The target is large ribosomal subunit protein uL18 from the Microgenomates group, or possibly one domain of it: MKNKTLLKHSRRQKRVRAKILGKTELPRMTVYRSNKHVYVQVIDDKKSHTIASSSDVVVKGTKMTNIEKATKVGEDIAKKLQEKKIKQVVFDRSGYAYGGRVKALAEAARSAGIII

The starting binder is an antibody Fv: VH: QVQLVQSGAEVKKPGASVKVSCKASGYTSTNYIIHWVRQAPGQGLEWMGRIIVVIDDKKYAPRLQDRVTMTRDTSTSTVYMELSSLRSEDTAVYYCARPVMVQDILYWGQGTTVTVSS VL: DVVMTQSPLSLPVTLGQPASISCKSSQSLENPSGFIYLHWFQQRPGQSPRRLIYKVSNRSSGVPDRFSGSGSGTDFTLKISRVEAEDVGVYYCMQISVGSATFGQGTRLEIK

Predicted starting complex, target first:
């Protein structure tokens, strides 16, 4: 009983460390925020290629708040990443504080299963 | 193959305006950003600003923000840079450039020479 | 605005010898997420600029391995291990980590 618990904890720690150490070329999720809009890209830097992108343009003119729009953008980018079988990204919040729309976007992607 | 094709050379008088176009061709993506960079004769590169086309979001260099306007025409995949109240110091080659992401510049147009002379 | 200062501004080099170009910023270029958007461009005579190095140390596709970038904080370096005739041109560093994008003044590389 106690040995199984210790072994399970050790295996979890090993898996987390292996992911970090072995995933130095993870896709980079970068966010840009203006007064009106949010825009997110997931980049393969080595190939100079955008893997996926999303923005709140499709939700303009609705009764949604900017936070609710950012949440939808986070859900959309997560769906696109899952379709490409990408489970983990490194998040670049650029020069923005982690809060408001930036946080809403990132938390929505995380809630949808993307490891950030 | 990614190509940015700019409009042709212009000669302008002081006080006039110039509008330079940049057409993105050879692309399969509709989602892009355009930077504008200029270079006076014998001088270095000066960043003028950029537009995130899909959301129509613009940022201009503080030195130029009162005189520069960037616009888009998504139906023709063309971005425009307009510089007003021209001075002789505005004589330069004007480049459009496309990054993969906002914090980069990767693909450059051929340049557009703008000459401002009396 | 972040001021980018290159040295030297003129760099005569003998073919086959190394070259080194310094680029210093007026403030740290590390953003809150730990990324540094410091890039190097080459402009050959009569041509548009092209990107050589992105994010401090990453070579762009098609750039020979004799080019390398390094640095952190405010101090950055572009090195050419063995200069070739095709390397003649002007080299610019650029930051786009903080505020408006800004370029260094350029370093003109010439063959002695």
């Amino acid at each position: 009983m106690k040995n199984k618990t210790l072994l399970k904890h050790s295996r979890r720690q090993k898996r987390v460390r292996a992911k970090i150490l072995g995933k130095t070329e993870l896709p980079r999720m970068t966010v840009y925020r203006s007064n009106k809009h949010v825009y997110v890209q997931v980049i393969d830097d080595k190939k100079s290629h955008t893997i996926a992108s999303s923005s709140d343009v499709v939700v303009k003119g609705t009764k949604m708040t900017n936070i609710e729009k950012a949440t939808k953008v986070g859900e959309d980018i997560a769906k696109k990443l899952q379709e490409k079988k990408i489970k983990q990204v490194v998040f670049d919040r650029s020069g923005y504080a982690y809060g408001g729309r930036v946080k809403a976007l990132a938390e929505a992607a995380r809630s949808a299963g993307i490891i950030i | 193959q990614v190509q940015l094709v700019q409009s042709g050379a212009e000669v302008k008088k002081p006080g006039a305006s110039v509008k330079v176009s940049c057409k993105a061709s050879g692309y399969t993506s509709t989602n892009y950003i355009i930077h504008w960079v200029r270079q006076a004769p014998g001088q270095g590169l000066e960043w003028m600003g950029r537009i995130i086309v899909v959301i129509d979001d613009k940022k201009y260099a503080p030195r130029l923000q009162d005189r520069v306007t960037m616009t888009r025409d998504t139906s023709t995949s063309t971005v425009y840079m307009e510089l007003s109240s021209l001075r002789s110091e505005d004589t330069a080659v004007y480049y459009c450039a496309r990054p993969v992401m906002v914090q980069d510049i990767l693909y450059w147009g051929q340049g557009t020479t703008v000459t401002v002379s009396s | 605005d972040v001021v980018m200062t290159q040295s030297p501004l003129s760099l005569p080099v003998t073919l086959g010898q190394p070259a080194s170009i310094s680029c210093k910023s007026s403030q740290s270029l590390e953003n809150p997420s730990g990324f540094i958007y410091l890039h190097w461009f080459q402009q050959r005579p009569g041509q548009s600029p092209r990107r050589l190095i992105y994010k401090v140390s990453n070579r762009s596709s098609g750039v020979p391995d004799r080019f390398s970038g390094s640095g952190s904080g405010t101090d950055f370096t572009l090195k050419i291990s063995r200069v070739e005739a095709e390397d003649v041109g002007v080299y610019y560093c650029m930051q786009i980590s903080v505020g408006s994008a800004t370029f260094g003044q350029g370093t003109r590389l010439e063959i002695k």

The site centres on target strands carrying Arg28, Tyr32, Tyr39, Gln41, Ile43 and Asp92. The heavy-chain loops CDR-H1 and CDR-H2 cover the two tyrosines, and CDR-H3 lies along Gln41 and Ile43. The light-chain loop CDR-L1 surrounds target Asp92 and the loop that follows it. Numbering is sequential along each chain.

All structures here are computed, and each effect reflects a model's assessment of the interface rather than a measurement. Every mutant is built on and compared with the current lead, initially the starting binder.

## Mutant 1: light-chain 37

Light-chain tyrosine 37, which hydrogen-bonds to target Arg28 and Asp92, changes to tryptophan. The mutant underperforms in silico. It cannot be placed reliably on the target, so its contacts are unknown, but tryptophan lacks the hydroxyl and may be too bulky here.

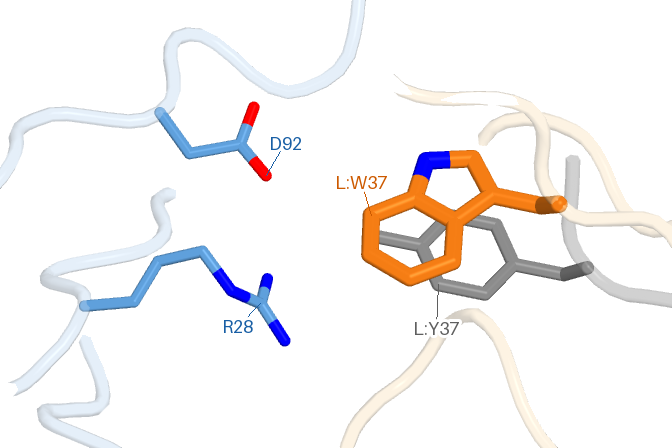
Light-chain tyrosine 37 (gray) to tryptophan (orange), with target Arg28 and Asp92 in blue. The close-ups each come from a single predicted structure, whose polar contacts are dashed; some don't hold up in repeat predictions, and the text doesn't count them.

## Mutant 2: heavy-chain 102

The mutation is heavy-chain valine 102 to isoleucine, where the valine only grazes target Gln41. This mutant is predicted to bind better and becomes the current lead. The isoleucine rests against target Tyr32 and makes a backbone hydrogen bond to Gln41, while heavy-chain Gln103 gains a bond to target Thr30. The extra carbon probably fills a gap and steadies the loop.

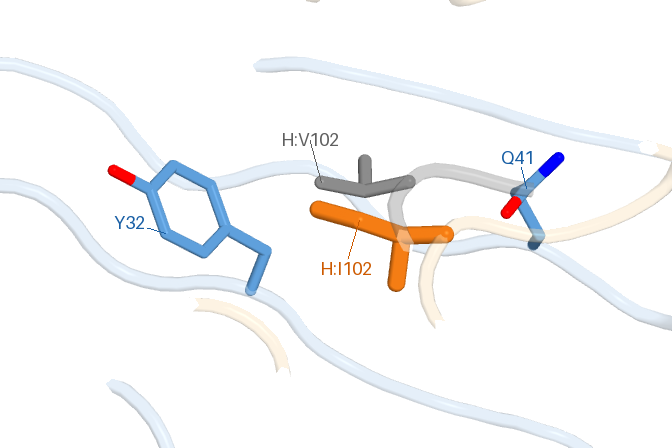
Heavy-chain valine 102 to isoleucine, with target Tyr32 and Gln41.

## Mutant 3: heavy-chain 57, light-chain 33 and 35

Heavy-chain aspartate 57 to glycine accompanies light-chain serine 33 to tyrosine and phenylalanine 35 to asparagine. On the target, the aspartate hydrogen-bonds to Tyr32, the serine bonds to the Arg93 backbone, and the phenylalanine covers Arg28, Val90 and Asp92. Predicted binding is far worse. No dependable pose emerges, and the loss cannot be assigned to any one mutation.

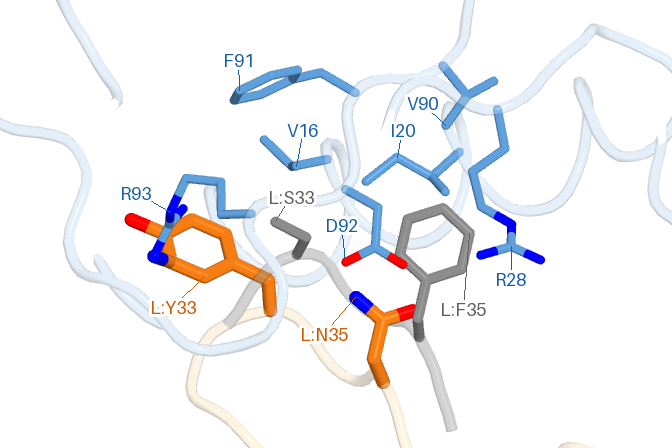
Light-chain serine 33 to tyrosine and phenylalanine 35 to asparagine, near target Arg28, Val90, Asp92 and Arg93.

## Mutant 4: heavy-chain 31, light-chain 60 and 98

Heavy-chain asparagine 31 to aspartate joins light-chain serine 60 to aspartate and valine 98 to proline. The asparagine hydrogen-bonds to target Tyr39 and Ser53, the serine has no lasting contact, and the valine touches target Tyr32. The mutant far outperforms the current lead in silico, and all three mutations carry forward.

Heavy-chain Asp31 and light-chain Pro98 keep the same partners, and light-chain Asp60 brushes target Ser48. Target Ser94 now engages light-chain Asn31 in place of heavy-chain Gln103. Aspartate may accept stronger hydrogen bonds and proline may stiffen CDR-L3, but neither effect is isolated.

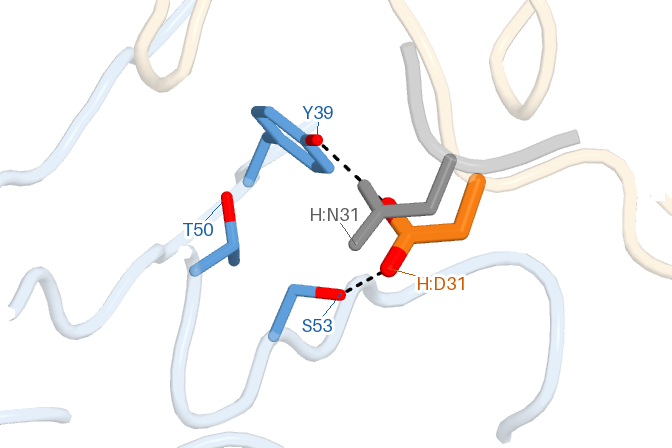
Heavy-chain asparagine 31 to aspartate, with target Tyr39, Thr50 and Ser53.

## Mutant 5: heavy-chain 58

Heavy-chain lysine 58, which has no consistent target contact, changes to threonine. Predicted binding is essentially unchanged, and the current lead stays. Threonine finds no partner either, which likely explains the tolerance.

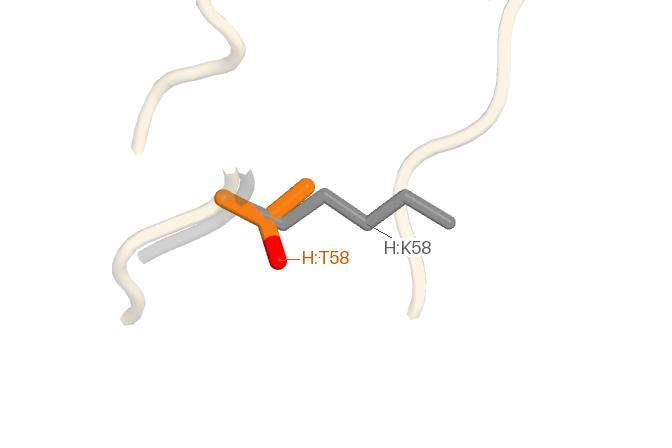
Heavy-chain lysine 58 to threonine, with no target residue near enough to draw.

## Mutant 6: heavy-chain 107, light-chain 37 and 98

Heavy-chain tyrosine 107 to leucine comes with light-chain tyrosine 37 to glycine and proline 98 to glycine. In that order, the old residues graze target Ser48, bond to target Arg28 and Asp92, and lean on target Tyr32. The mutant underperforms badly in silico. Little contact survives at these positions, and light-chain Asn31 loses its bond to target Asp92. The glycines plausibly leave cavities and loosen their loops.

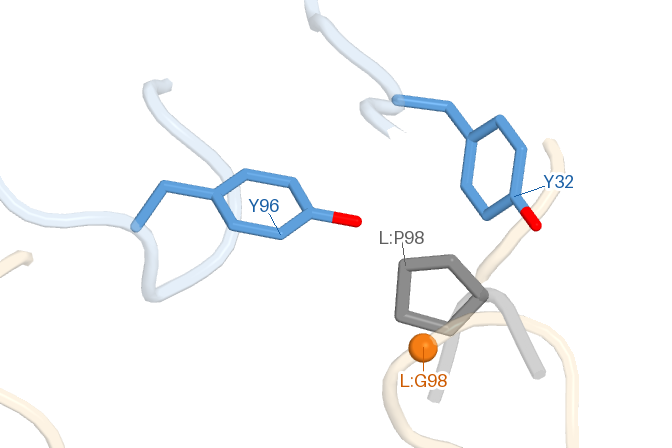
Light-chain proline 98 to glycine near target Tyr32 and Tyr96, with the old binder overlaid on the new pose.

## Mutant 7: light-chain 30, 31 and 33

The light-chain mutations are glutamate 30 to aspartate, asparagine 31 to glutamine and serine 33 to asparagine. On the target, the glutamate skims Arg17, the original asparagine bonds to Asp92 and the Ser94 backbone, and the serine bonds to the Arg93 backbone. The combination is predicted to bind much worse. Light-chain Asn33 now bonds to target Asp92, but those earlier bonds vanish, as does the one from light-chain Tyr37 to target Arg28. This network seems to depend on exact side-chain lengths.

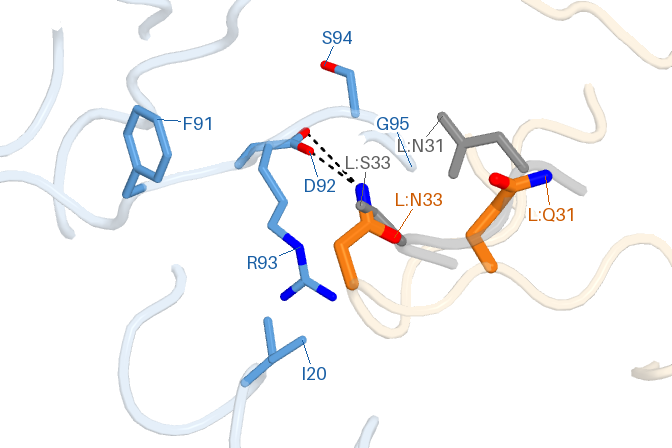
Light-chain serine 33 to asparagine and asparagine 31 to glutamine, beside target Phe91 through Gly95.

## Mutant 8: lysine at light-chain 33

Light-chain serine 33, tucked against target Asp92 and bonded to the Arg93 backbone, changes to lysine. In silico, the mutant underperforms. Lysine only brushes target Phe91, and light-chain Asn31 and Pro32 let go of target Ser94 and Gly95. No salt bridge to target Asp92 appears, perhaps because the long side chain does not fit.

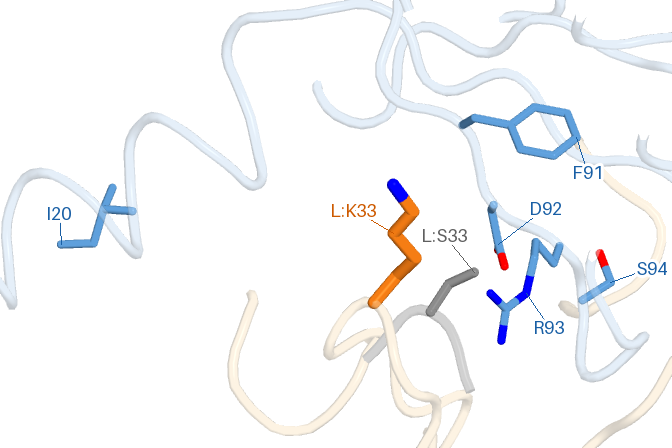
Light-chain serine 33 to lysine, with target Ile20 and Phe91 through Ser94.

## Mutant 9: asparagine at light-chain 33

Light-chain serine 33 to asparagine now appears alone, replacing the same contacts with target Asp92 and Arg93. Predicted binding is far worse. The new asparagine bonds to target Asp92, while light-chain Asn31 loses both that partner and target Ser94. The new bond may displace a better arrangement, and this mutation could account for much of the loss in mutant 7.

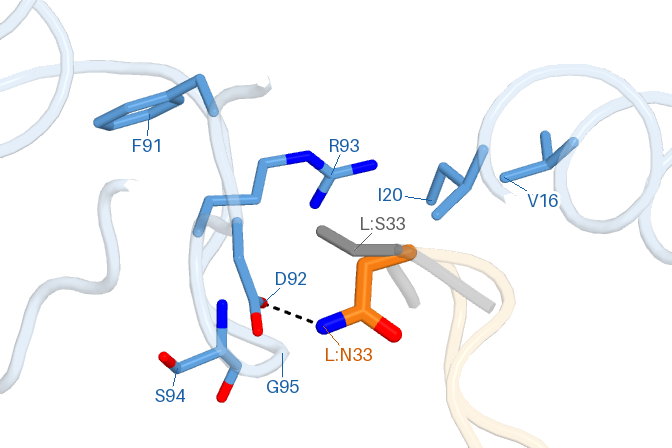
Light-chain serine 33 to asparagine, with target Phe91 through Gly95.

## Mutant 10: heavy-chain 57 and 106, light-chain 30

Heavy-chain aspartate 57 to asparagine and leucine 106 to phenylalanine join light-chain glutamate 30 to serine. The aspartate bonds to target Tyr32, while the leucine and glutamate just reach target Ser48 and Arg17, respectively. The mutant underperforms by a wide margin in silico. The asparagine keeps the bond and the phenylalanine settles against target Ser48, yet light-chain Asn31 loses target Asp92 and Ser94. That disturbance may matter, since contacts at the mutated positions do not explain the result.

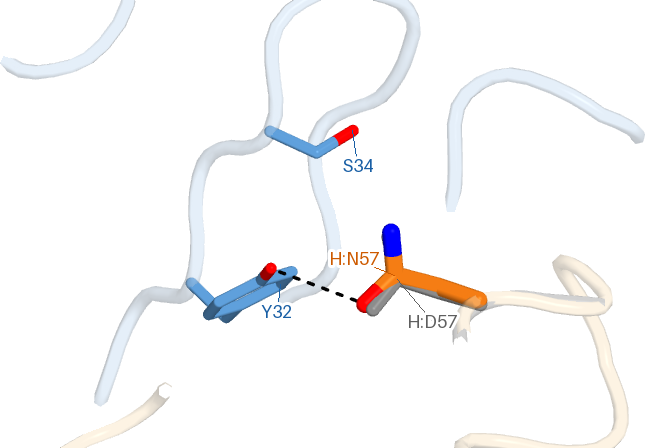
Heavy-chain aspartate 57 to asparagine, with target Tyr32 and Ser34.

## Mutant 11: heavy-chain 31

Heavy-chain aspartate 31, hydrogen-bonded to target Tyr39 and Ser53, changes to leucine. The mutant is predicted to bind far worse. Leucine holds no stable contact, and heavy-chain Ile102 loses its backbone bond to target Gln41. The two target hydroxyls apparently need a polar partner.

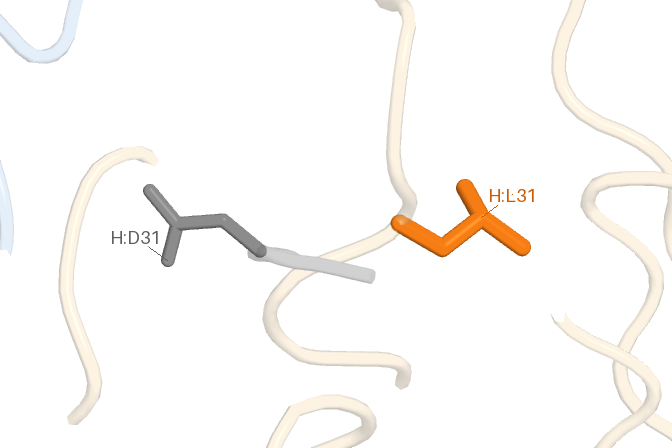
Heavy-chain aspartate 31 to leucine, with the old binder overlaid on the new pose and no target residue near enough to draw.

## Mutant 12: heavy-chain 101, light-chain 30 and 56

Heavy-chain methionine 101 to glycine accompanies light-chain glutamate 30 to valine and valine 56 to alanine. The methionine lies against target Arg28, Thr30 and Ile43, the glutamate skims target Arg17, and light-chain Val56 has no regular partner. This mutant outperforms the current lead in silico and replaces it.

The glycine only grazes target Gln41 and Ile43, and neither new light-chain residue makes lasting contact. Light-chain Lys55 now packs against target Asp45, although the like-charged heavy-chain Asp104 also approaches it. Removing methionine might relieve crowding, but the contacts neither explain the gain clearly nor single out a mutation.

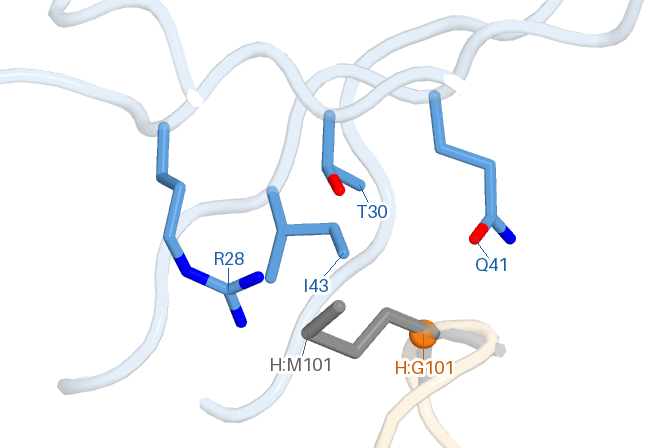
Heavy-chain methionine 101 to glycine, with target Arg28, Thr30, Gln41 and Ile43.

## Mutant 13: heavy-chain 55 and 103, light-chain 32

Heavy-chain isoleucine 55 to threonine and glutamine 103 to asparagine join light-chain proline 32 to isoleucine. On the target, the old isoleucine touches His37, the glutamine bonds to Thr30 and Asp92, and the proline rests on Arg93 and Gly95. Predicted binding is much worse. The replacements keep target His37, Thr30 and Arg93 but lose Asp92 and Gly95. A shorter amide and a less rigid CDR-L1 may both contribute.

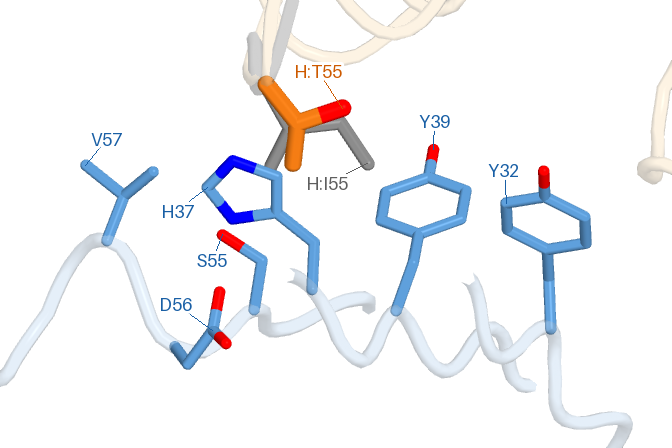
Heavy-chain isoleucine 55 to threonine, near target Tyr32, His37 and Tyr39.

## Mutant 14: heavy-chain 31 and 103, light-chain 101

Heavy-chain aspartate 31 to asparagine and glutamine 103 to threonine come with light-chain alanine 101 to glycine. The aspartate bonds to target Tyr39 and Ser53 and the glutamine to target Thr30 and Asp92, while the alanine has no steady partner. The mutant underperforms in silico. Asparagine keeps only target Ser53, and threonine merely brushes target Arg28. The lost hydrogen bonds are a likely cause.

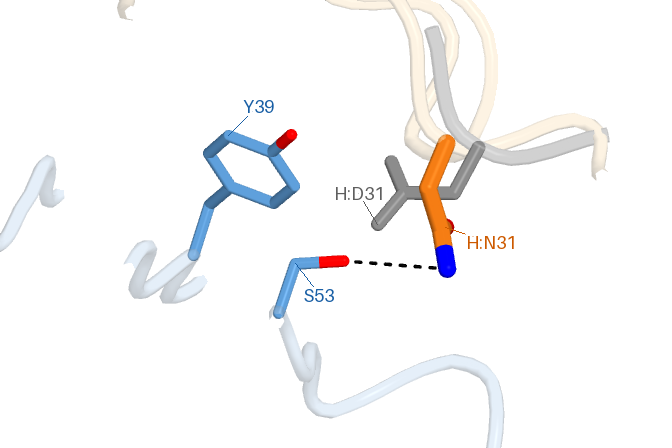
Heavy-chain aspartate 31 to asparagine, with target Tyr39 and Ser53.

## Mutant 15: lysine at heavy-chain 55

Heavy-chain isoleucine 55, which sits against target His37, changes to lysine. The mutant is predicted to bind far worse. Its placement is too uncertain to read contacts from, but a long, charged side chain probably suits this largely aromatic patch poorly.

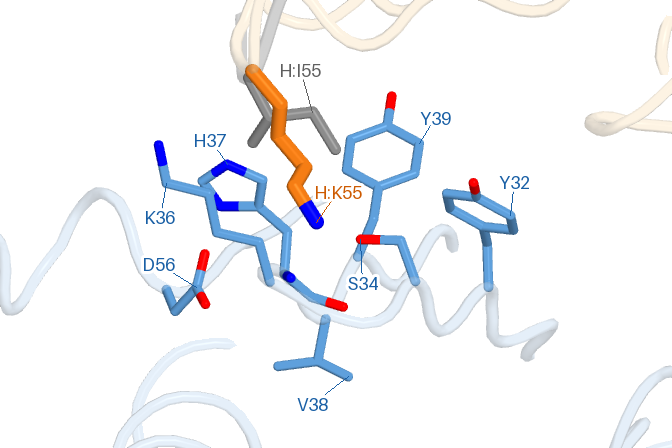
Heavy-chain isoleucine 55 to lysine, overlaid on the earlier design's pose near target Tyr32, Lys36, His37 and Tyr39.

## Mutant 16: asparagine at heavy-chain 55

Heavy-chain isoleucine 55 to asparagine alters the same contact with target His37. Predicted binding is worse. Asparagine keeps that contact and adds a hydrogen bond to target Asp56. Other bonds form nearby, though heavy-chain Asp31 stops packing against target Tyr39. The added bonds may not repay the cost of stripping water from a polar group.

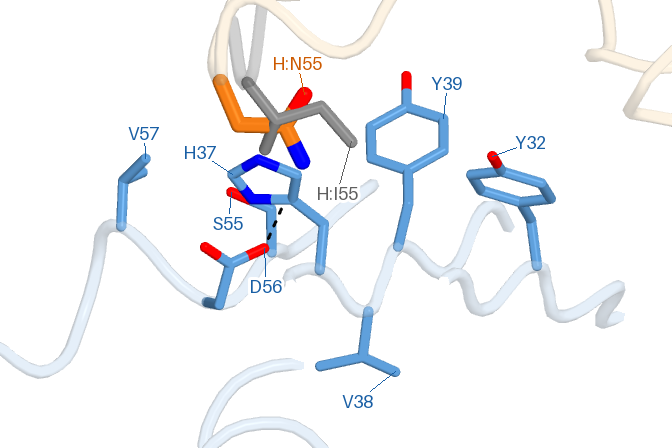
Heavy-chain isoleucine 55 to asparagine, near target His37, Tyr39 and Asp56.

## Mutant 17: heavy-chain 100, light-chain 31 and 35

Heavy-chain valine 100 to aspartate joins light-chain asparagine 31 to threonine and phenylalanine 35 to glutamate. On the target, the valine nestles against Ile43, Ser48 and His49, with backbone bonds to Gln41 and Thr50. The asparagine bonds to target Asp92, and the phenylalanine covers target Arg28, Val90 and Asp92. The mutant underperforms severely in silico.

The pose shifts. Heavy-chain Asp100 forms a salt bridge with target Arg28 but lies near target Asp45, while light-chain Glu35 approaches target Asp92 and light-chain Thr31 touches target Gly95. Charge repulsion and lost packing probably outweigh the salt bridge.

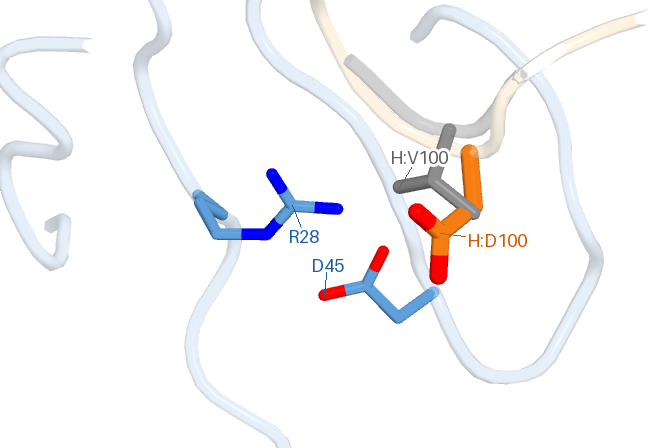
Heavy-chain valine 100 to aspartate near target Arg28 and Asp45, with the old binder overlaid on the new pose.

## What the predictions favor

The overall best design is mutant 12: VH: QVQLVQSGAEVKKPGASVKVSCKASGYTSTDYIIHWVRQAPGQGLEWMGRIIVVIDDKKYAPRLQDRVTMTRDTSTSTVYMELSSLRSEDTAVYYCARPVGIQDILYWGQGTTVTVSS VL: DVVMTQSPLSLPVTLGQPASISCKSSQSLVNPSGFIYLHWFQQRPGQSPRRLIYKASNRDSGVPDRFSGSGSGTDFTLKISRVEAEDVGVYYCMQISPGSATFGQGTRLEIK

It carries heavy-chain Asp31, Gly101 and Ile102 with light-chain Val30, Ala56, Asp60 and Pro98. Its interface is modelled with confidence, and it is predicted to bind far better than the starting binder.

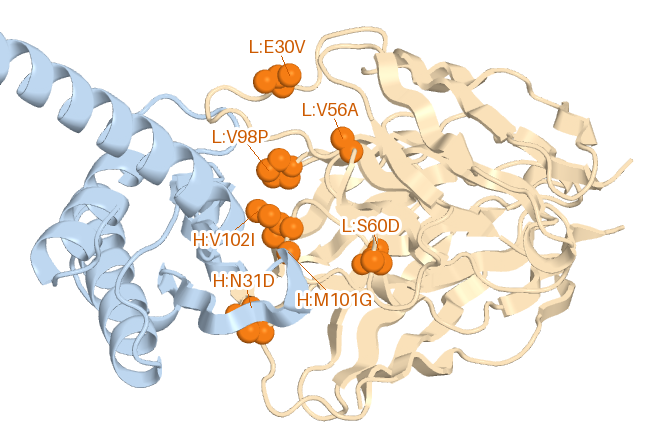
The final complex, with the target pale blue, the binder pale orange and side chains that differ from the start as orange spheres.

Over the target's strands, the predictions favor nonpolar packing supported by well-placed hydrogen bonds. Heavy-chain Val100 and Ile102 supply both, and the isoleucine is the only gain traced to a single mutation. Heavy-chain Ile52, Val54 and Ile55, with light-chain Pro98, cover target Tyr32, His37 and Tyr39. Target Tyr39 and Ser53 appear to prefer a small hydrogen-bond acceptor such as heavy-chain Asp31.

Around target Asp92, the predictions favor neutral side chains of closely matched size: light-chain Asn31 and Ser33, the rings of light-chain Phe35 and Tyr37, and the reach of heavy-chain Gln103. They disfavor larger residues at light-chain 33 and 37, leucine at heavy-chain 31, and polar or charged residues at heavy-chain 55. New acids at heavy-chain 100 and light-chain 35 also look unfavorable, though they are tested only in combination.